# Nanobody variants against thiamine-monophosphate kinase

Our target is thiamine-monophosphate kinase (ThiL) from Prochlorococcus marinus, the enzyme that makes the active form of vitamin B1. The site is a mostly helical patch mixing charged and polar side chains with a tryptophan.

Here is the target: MLKEENTQEILHDLGEQEILNRLRKYMDYGQIDDDTALIKSYKKELIINTDMLVEDVHFSEITTNPNHIGWKAVATNLSDLACSGLEEVIGITVGLSAPSSTPWSWVDGVYTGIKAALNKFGGKLLGGDCSNGKQKTLCITALGTKGPLNLHRSNARPGDYLITSGPHGLSRLGLSLLLSDPITKSINVPNLLKEHAIKAHQEPQPPIKALQTLLKCKPYAMPWNAAATDSSDGLLEAIESLCRSSNCTAVVDHKNLPKHADWPSGKQWNDWCLEGGEDFELVVSLPPNWAKAWLKAMPCTKAIGRMKEGPAKAMWSNGETIQKAMDTKFEHF

And here is our starting binder, a nanobody: QLQLVESGGGLVQAGGSLRLSCTASGFQYDMGWFRQGPGKEREFVASISASGGSTYYADSVKGRFTISRDNAKNTLYLQMNSLKSEDTAVYYCAAVTQFSTKEPREYNYWGKGTRVTVSS

The predicted pose of the binder on its target:
Amino acid sequence: MLKEENTQEILHDLGEQEILNRLRKYMDYGQIDDDTALIKSYKKELIINTDMLVEDVHFSEITTNPNHIGWKAVATNLSDLACSGLEEVIGITVGLSAPSSTPWSWVDGVYTGIKAALNKFGGKLLGGDCSNGKQKTLCITALGTKGPLNLHRSNARPGDYLITSGPHGLSRLGLSLLLSDPITKSINVPNLLKEHAIKAHQEPQPPIKALQTLLKCKPYAMPWNAAATDSSDGLLEAIESLCRSSNCTAVVDHKNLPKHADWPSGKQWNDWCLEGGEDFELVVSLPPNWAKAWLKAMPCTKAIGRMKEGPAKAMWSNGETIQKAMDTKFEHF
Amino acid sequence: QLQLVESGGGLVQAGGSLRLSCTASGFQYDMGWFRQGPGKEREFVASISASGGSTYYADSVKGRFTISRDNAKNTLYLQMNSLKSEDTAVYYCAAVTQFSTKEPREYNYWGKGTRVTVSS
Repeated sequence: MLKEENTQEILHDLGEQEILNRLRKYMDYGQIDDDTALIKSYKKELIINTDMLVEDVHFSEITTNPNHIGWKAVATNLSDLACSGLEEVIGITVGLSAPSSTPWSWVDGVYTGIKAALNKFGGKLLGGDCSNGKQKTLCITALGTKGPLNLHRSNARPGDYLITSGPHGLSRLGLSLLLSDPITKSINVPNLLKEHAIKAHQEPQPPIKALQTLLKCKPYAMPWNAAATDSSDGLLEAIESLCRSSNCTAVVDHKNLPKHADWPSGKQWNDWCLEGGEDFELVVSLPPNWAKAWLKAMPCTKAIGRMKEGPAKAMWSNGETIQKAMDTKFEHF
Repeated sequence: QLQLVESGGGLVQAGGSLRLSCTASGFQYDMGWFRQGPGKEREFVASISASGGSTYYADSVKGRFTISRDNAKNTLYLQMNSLKSEDTAVYYCAAVTQFSTKEPREYNYWGKGTRVTVSS
């Protein structure tokens, strides 16, 4: 009896009013009843970002559950804000579209993940909307205050160190492990690396701590300018974006690729490190004394190369242009 | 400094059930339960991610123990069913700032433990 069919509550049977009533626990008192959220006056510039997560495009129930989906939706937005010099997360709004047959437990899990991420990284759930649709979709808008760093892809200069805030390729390996891809079965991946990779894929960490440490390490006399972008579309794409925007050459030593300590050797694994995507780290170009301070202050950072005068491209230290090996370019249209 | 306080330990007969609780002063962490039996090293029991989405169990407790968390109450739970004499141990709540693993040395914060005794 307790295990019978149709014991799940679905959105159709609850209806809009009961759904809103249940969502009250994720918001400040009374907020769900208002069409708008009141934002207190700030003396600082505000930054805003919107991202969409679409079923079978950005997430799959094979590799993630609702809690992961909610967490990831917040984390991806906050990573974009961090790369713009975020100081403080004010909050987010959530647009949710899902089929009427969707279980309430799915919606409740998504909001649990959203709230958990906000509790860790800051901000409040300010409001949102829920609508019937054929495909599960989340649209999150995040609002924050801008801090003093002027982060822009065009700020790289010849002589800078090229630095990553953390290891790369972990999310791509995590995806392959969760899908049971043959390549992960043909080599003995250490258990600790498996755990780190799966976590990186399911519960990504936006680079907020890395940004805060970067700010604290700025030499007193140095301008507030640094070159940065995130690596969500892959490390190589991030490096090339810095090169294009700054009209500089990036020279990368492949011995210095930002690998996990237990990362396997070989071309396939180097390709995943360079092109895997969804790693949500900062890729930064800094003058040497700022770079050295940041590297010392934050052990997960790694100097992977130098910016040099030259054409806008990424090159190995032997002078060869770094070639894309994976067909990883994603286009919605 | 994060403080973790376990409760719910006690004496229980084999085949019985017990629920452990751990109250935390902050709750943004991946959390886990470890145990240390008489004359044994501290061993992994279960963990749960900050989002609540990922749970992991030692093989010796799979199917019998359930880890859960209530972020509104800053409380971690371990539901222990079908208890065996080898489950006798001091049970520790732990938290980690990055991500949970099975290795005790990677956890940053620990409670003082609660004793569970399973009698035949």

Residues are numbered sequentially along each chain, with no antibody scheme. Every structure and binding effect here is computed rather than measured.

## Gln28 to Tyr

We begin with the binder's Gln28, which rests against the target's Lys120. Compared with the running best, for now the starting design, the Tyr variant shows about the same predicted affinity. Tyr keeps Lys120 and adds target Asn119, but binder Thr101 loses target Leu192, so the changes may cancel. We keep Gln.

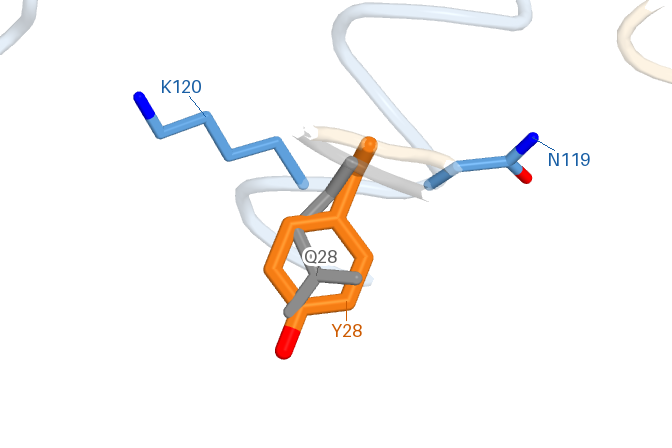
Gln28 to Tyr, with the old side chain gray, the new one orange, and target Asn119 and Lys120 blue. Throughout, dashed lines are the polar contacts of just the one model drawn; the description keeps to bonds found in a majority of the models.

## Gln28 to Phe

Now the same Gln beside Lys120 becomes Phe. In our screen, this swap is predicted to weaken binding greatly, and the nanobody cannot be placed reliably. Phe is Tyr without the hydroxyl, so this position may need a polar tip.

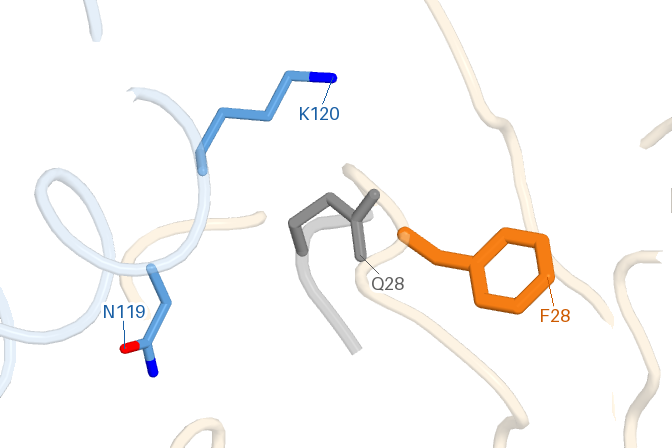
Gln28 to Phe, with target Asn119 and Lys120.

## Gln28 to Glu

What about Glu in place of Gln, next to that lysine? Checked in silico, it looks like an upgrade. Glu28 still leans on Lys120, although binder Thr101 loses target Leu192. No salt bridge appears, but a negative charge near a positive one plausibly helps. We carry Glu28 forward.

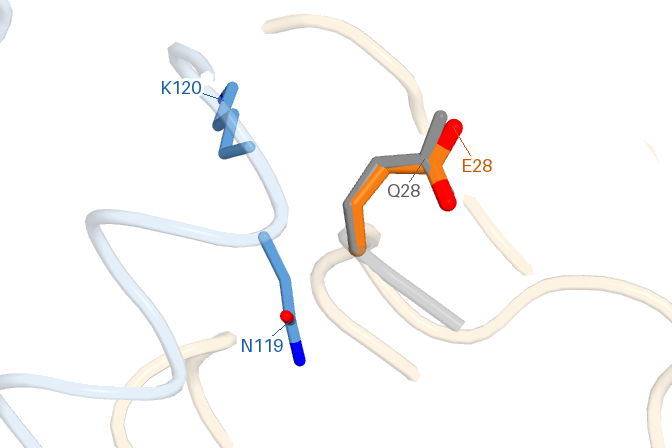
Gln28 to Glu, with target Asn119 and Lys120.

## Glu106 to Gln

The binder's Glu106 makes no lasting contact with the target. With Gln there, predicted binding is far worse, and no trustworthy arrangement of the complex emerges. The contacts do not explain this. Glu106 stays.

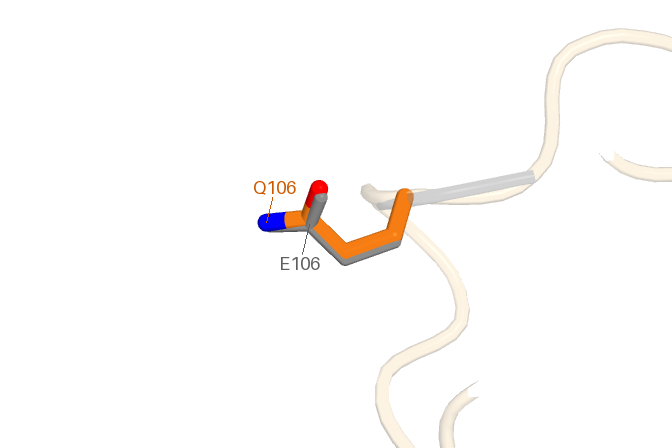
Glu106 to Gln, with the old binder laid onto the new pose and no target residue near enough to draw.

## Gly53 to Ala

The binder's Gly53 forms a backbone hydrogen bond with target Asn65. Against the running best, the Ala variant shows a large loss of predicted affinity, and its placement becomes uncertain. Perhaps this loop needs a backbone shape that only glycine adopts easily, or lacks room for even a methyl group.

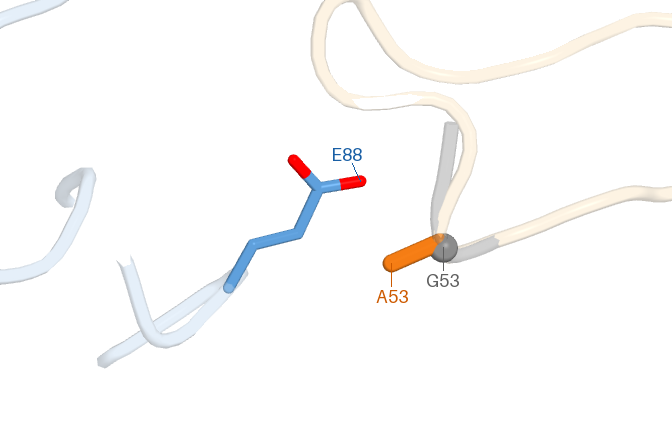
Gly53 to Ala, with the old binder laid onto the new pose and target Glu88 drawn.

## Ser100 to Tyr

The binder's Ser100 only grazes target Glu195. In our screen, swapping it for Tyr is predicted to leave binding essentially unchanged. The ring merely brushes Glu195 and Lys199 on the target, probably too lightly to matter, so we keep Ser.

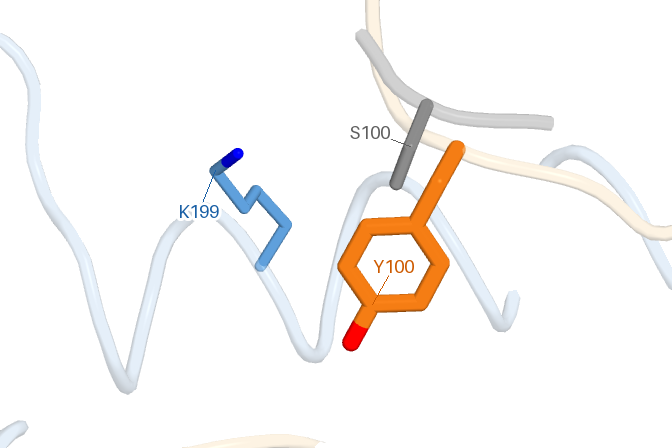
Ser100 to Tyr, with target Lys199.

## Thr101 to Val

Next door, binder Thr101 hardly reaches target Glu195. We check Val in silico, and it looks like a step up. Val101 nestles against Glu195 and makes a backbone hydrogen bond to it. Binder Phe99 also gains contact with Glu195 and a backbone hydrogen bond to target His196. Trading a hydroxyl for a methyl may let the loop sit closer to the helix. Val101 joins the running best.

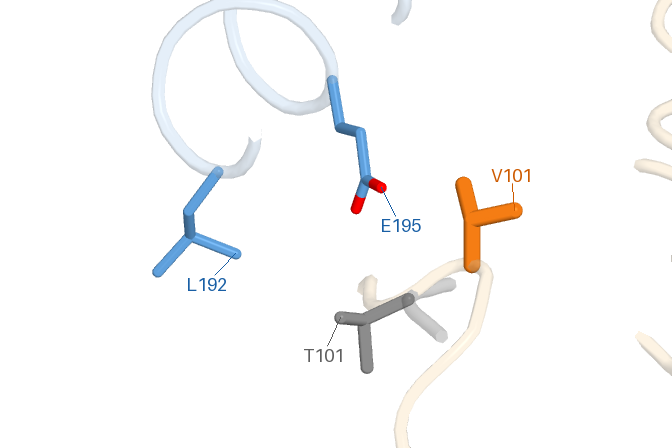
Thr101 to Val, with target Leu192 and Glu195.

## Phe27 to His

The binder's Phe27 skims target Asn119. With His in its place, modelled binding is worse. His touches Asn119 just as faintly, but binder Glu28 shifts from target Lys120 to Ala116, and binder Phe99 loses its hydrogen bond to His196. The more hydrophobic Phe may brace the binding loops, and we retain it.

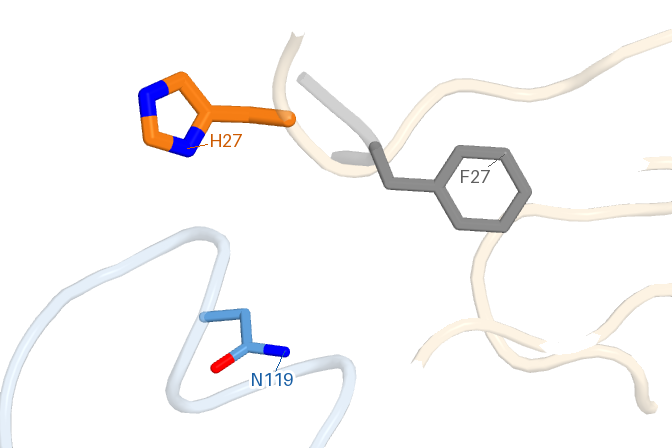
Phe27 to His, with target Asn119.

## Ser49 to Val and Phe99 to Tyr

Here two swaps come together. Binder Ser49 hydrogen-bonds to target Glu203, while Phe99 lies across target Glu195, His196 and Lys199. Compared with the running best, the variant carrying Val49 and Tyr99 shows a steep drop in predicted affinity.

Val49 touches Lys199 and Glu203 but cannot supply serine's hydrogen bond. Tyr99 retains only its packing against His196, binder Val101 lets go of Glu195, and binder Ser51 stops packing against target Asn67. New backbone hydrogen bonds, from binder Ala50 and Ser51 to Glu203 and from binder Gln98 to Lys199, apparently do not compensate. We cannot blame either swap alone, and keep neither.

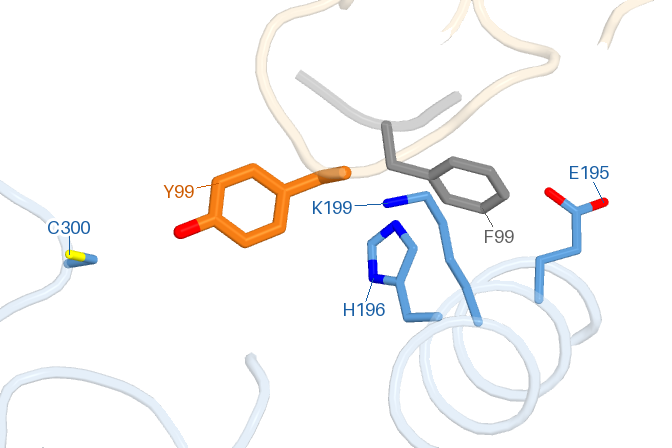
Phe99 to Tyr, with target Glu195, His196, Lys199 and Cys300.

## Ser51 to Tyr

The binder's Ser51 sits among target Asn67, Trp71 and Glu203, with a hydrogen bond to Glu203 and a backbone one to Asn67. In our screen, Tyr is predicted to weaken binding severely. No dependable binding mode is found, probably because the ring cannot fit where serine does.

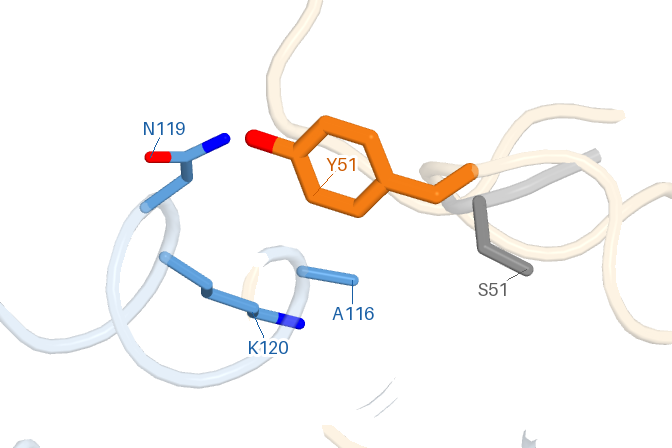
Ser51 to Tyr, with the old binder laid onto the new pose and target Ala116, Asn119 and Lys120 drawn.

## Ala50 to Val and Phe99 to Trp

Binder Ala50 touches target Trp71, and Phe99 again spans Glu195, His196 and Lys199. Checked together in silico, Val50 and Trp99 look like a slight upgrade. Val50 stays on Trp71, while Trp99 lies against Glu195 and Lys199 and preserves the backbone hydrogen bond to His196. Larger side chains may cover more surface, though we cannot separate their contributions. Both go forward.

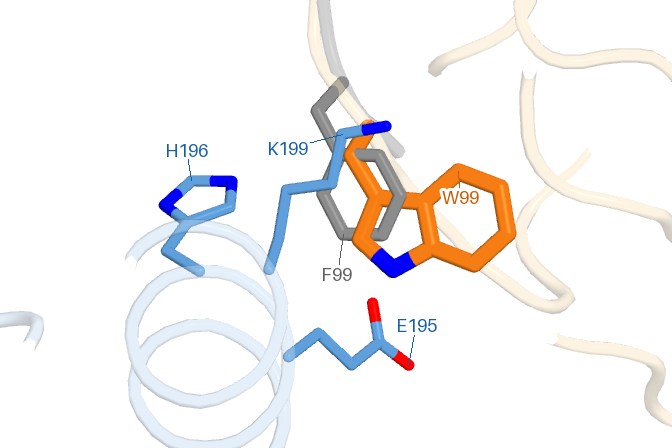
Phe99 to Trp, with target Glu195, His196 and Lys199.

## Gly53 to Tyr

We return to binder Gly53 and its backbone bond with target Asn65. With Tyr here, computed binding is far worse, and the nanobody has no convincing placement. Small Ala and bulky Tyr fare alike, which suggests a need for glycine itself.

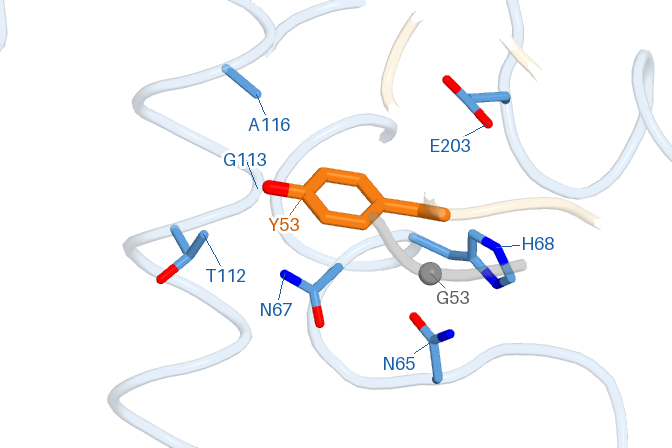
Gly53 to Tyr, with target residues including Asn65, Asn67, His68 and Glu203.

## Val50 to Met

Binder Val50 presses against target Trp71. Relative to the running best, the Met variant shows a probable loss of predicted affinity. Met keeps Trp71 and reaches target Lys120. Binder Thr66 and Gln79 meet target Leu2, and Trp99 adds a hydrogen bond to the backbone of Glu195. These gains do not explain a loss, though the long, flexible side chain may fit less comfortably. Val stays.

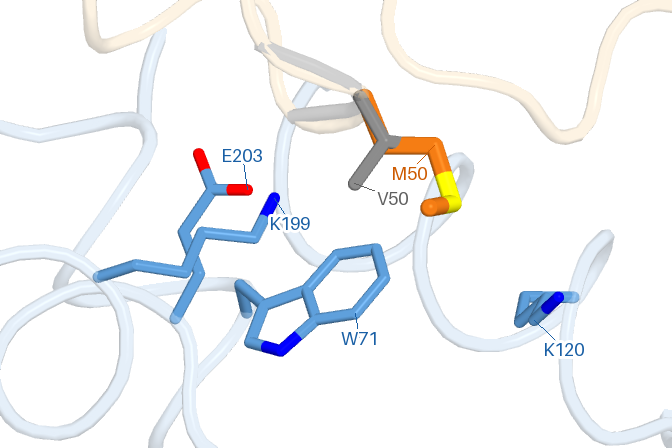
Val50 to Met, with target Trp71, Lys120, Lys199 and Glu203.

## Ser100 to His

Binder Ser100, at the fringe of target Glu195, now becomes His. In our screen, this swap is predicted to leave binding about the same. His settles against target Leu192, a contact that seems to add little, so Ser remains.

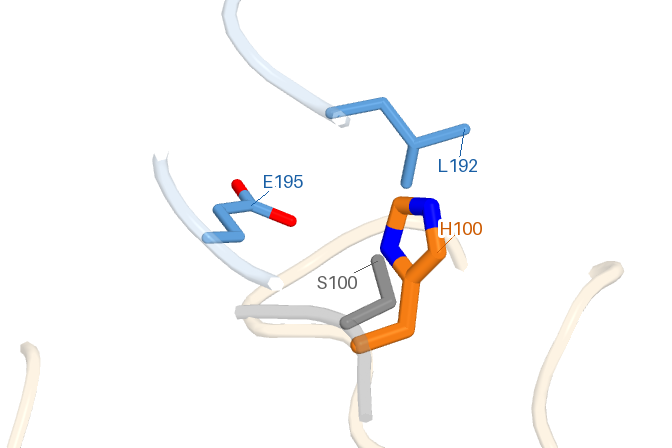
Ser100 to His, with target Leu192 and Glu195.

## What this target wants

The overall best combines Gln28 to Glu, Ala50 to Val, Phe99 to Trp and Thr101 to Val. It is predicted to bind far better than the start, with moderate confidence in the modelled interface.

Here is its sequence: QLQLVESGGGLVQAGGSLRLSCTASGFEYDMGWFRQGPGKEREFVASISVSGGSTYYADSVKGRFTISRDNAKNTLYLQMNSLKSEDTAVYYCAAVTQWSVKEPREYNYWGKGTRVTVSS

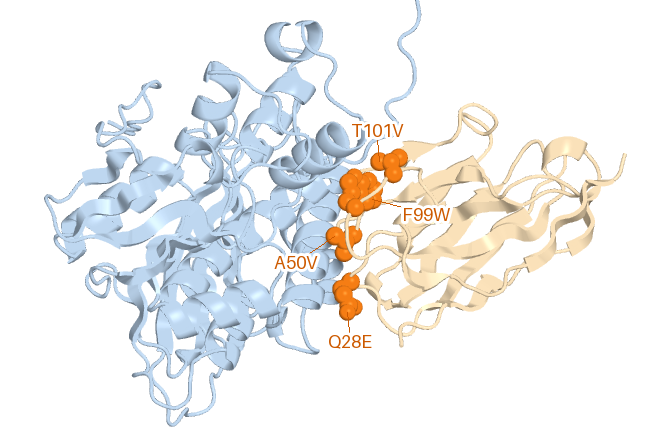
The whole final complex, with the target pale blue, the binder pale orange, and side chains that differ from the start as orange spheres.

The predictions favor small binder residues in one part of the interface: Ser49 and Ser51 bonding to target Glu203, Gly53 to Asn65, and Ser54, never varied here, to His68 and Gln202. They also favor a compact hydrophobic residue at binder position 50 against target Trp71, and an acid at 28 beside target Lys120. Along the target helix bearing Glu195, His196 and Lys199, they prefer Trp or Phe at 99 with Val at 101, both making backbone hydrogen bonds.

Binder position 100 tolerates rings without predicted benefit. The predictions argue against any side chain tried at 53, bulk at 51, Phe at 28, His at 27, Gln at 106, Val49 paired with Tyr99, and probably Met at 50.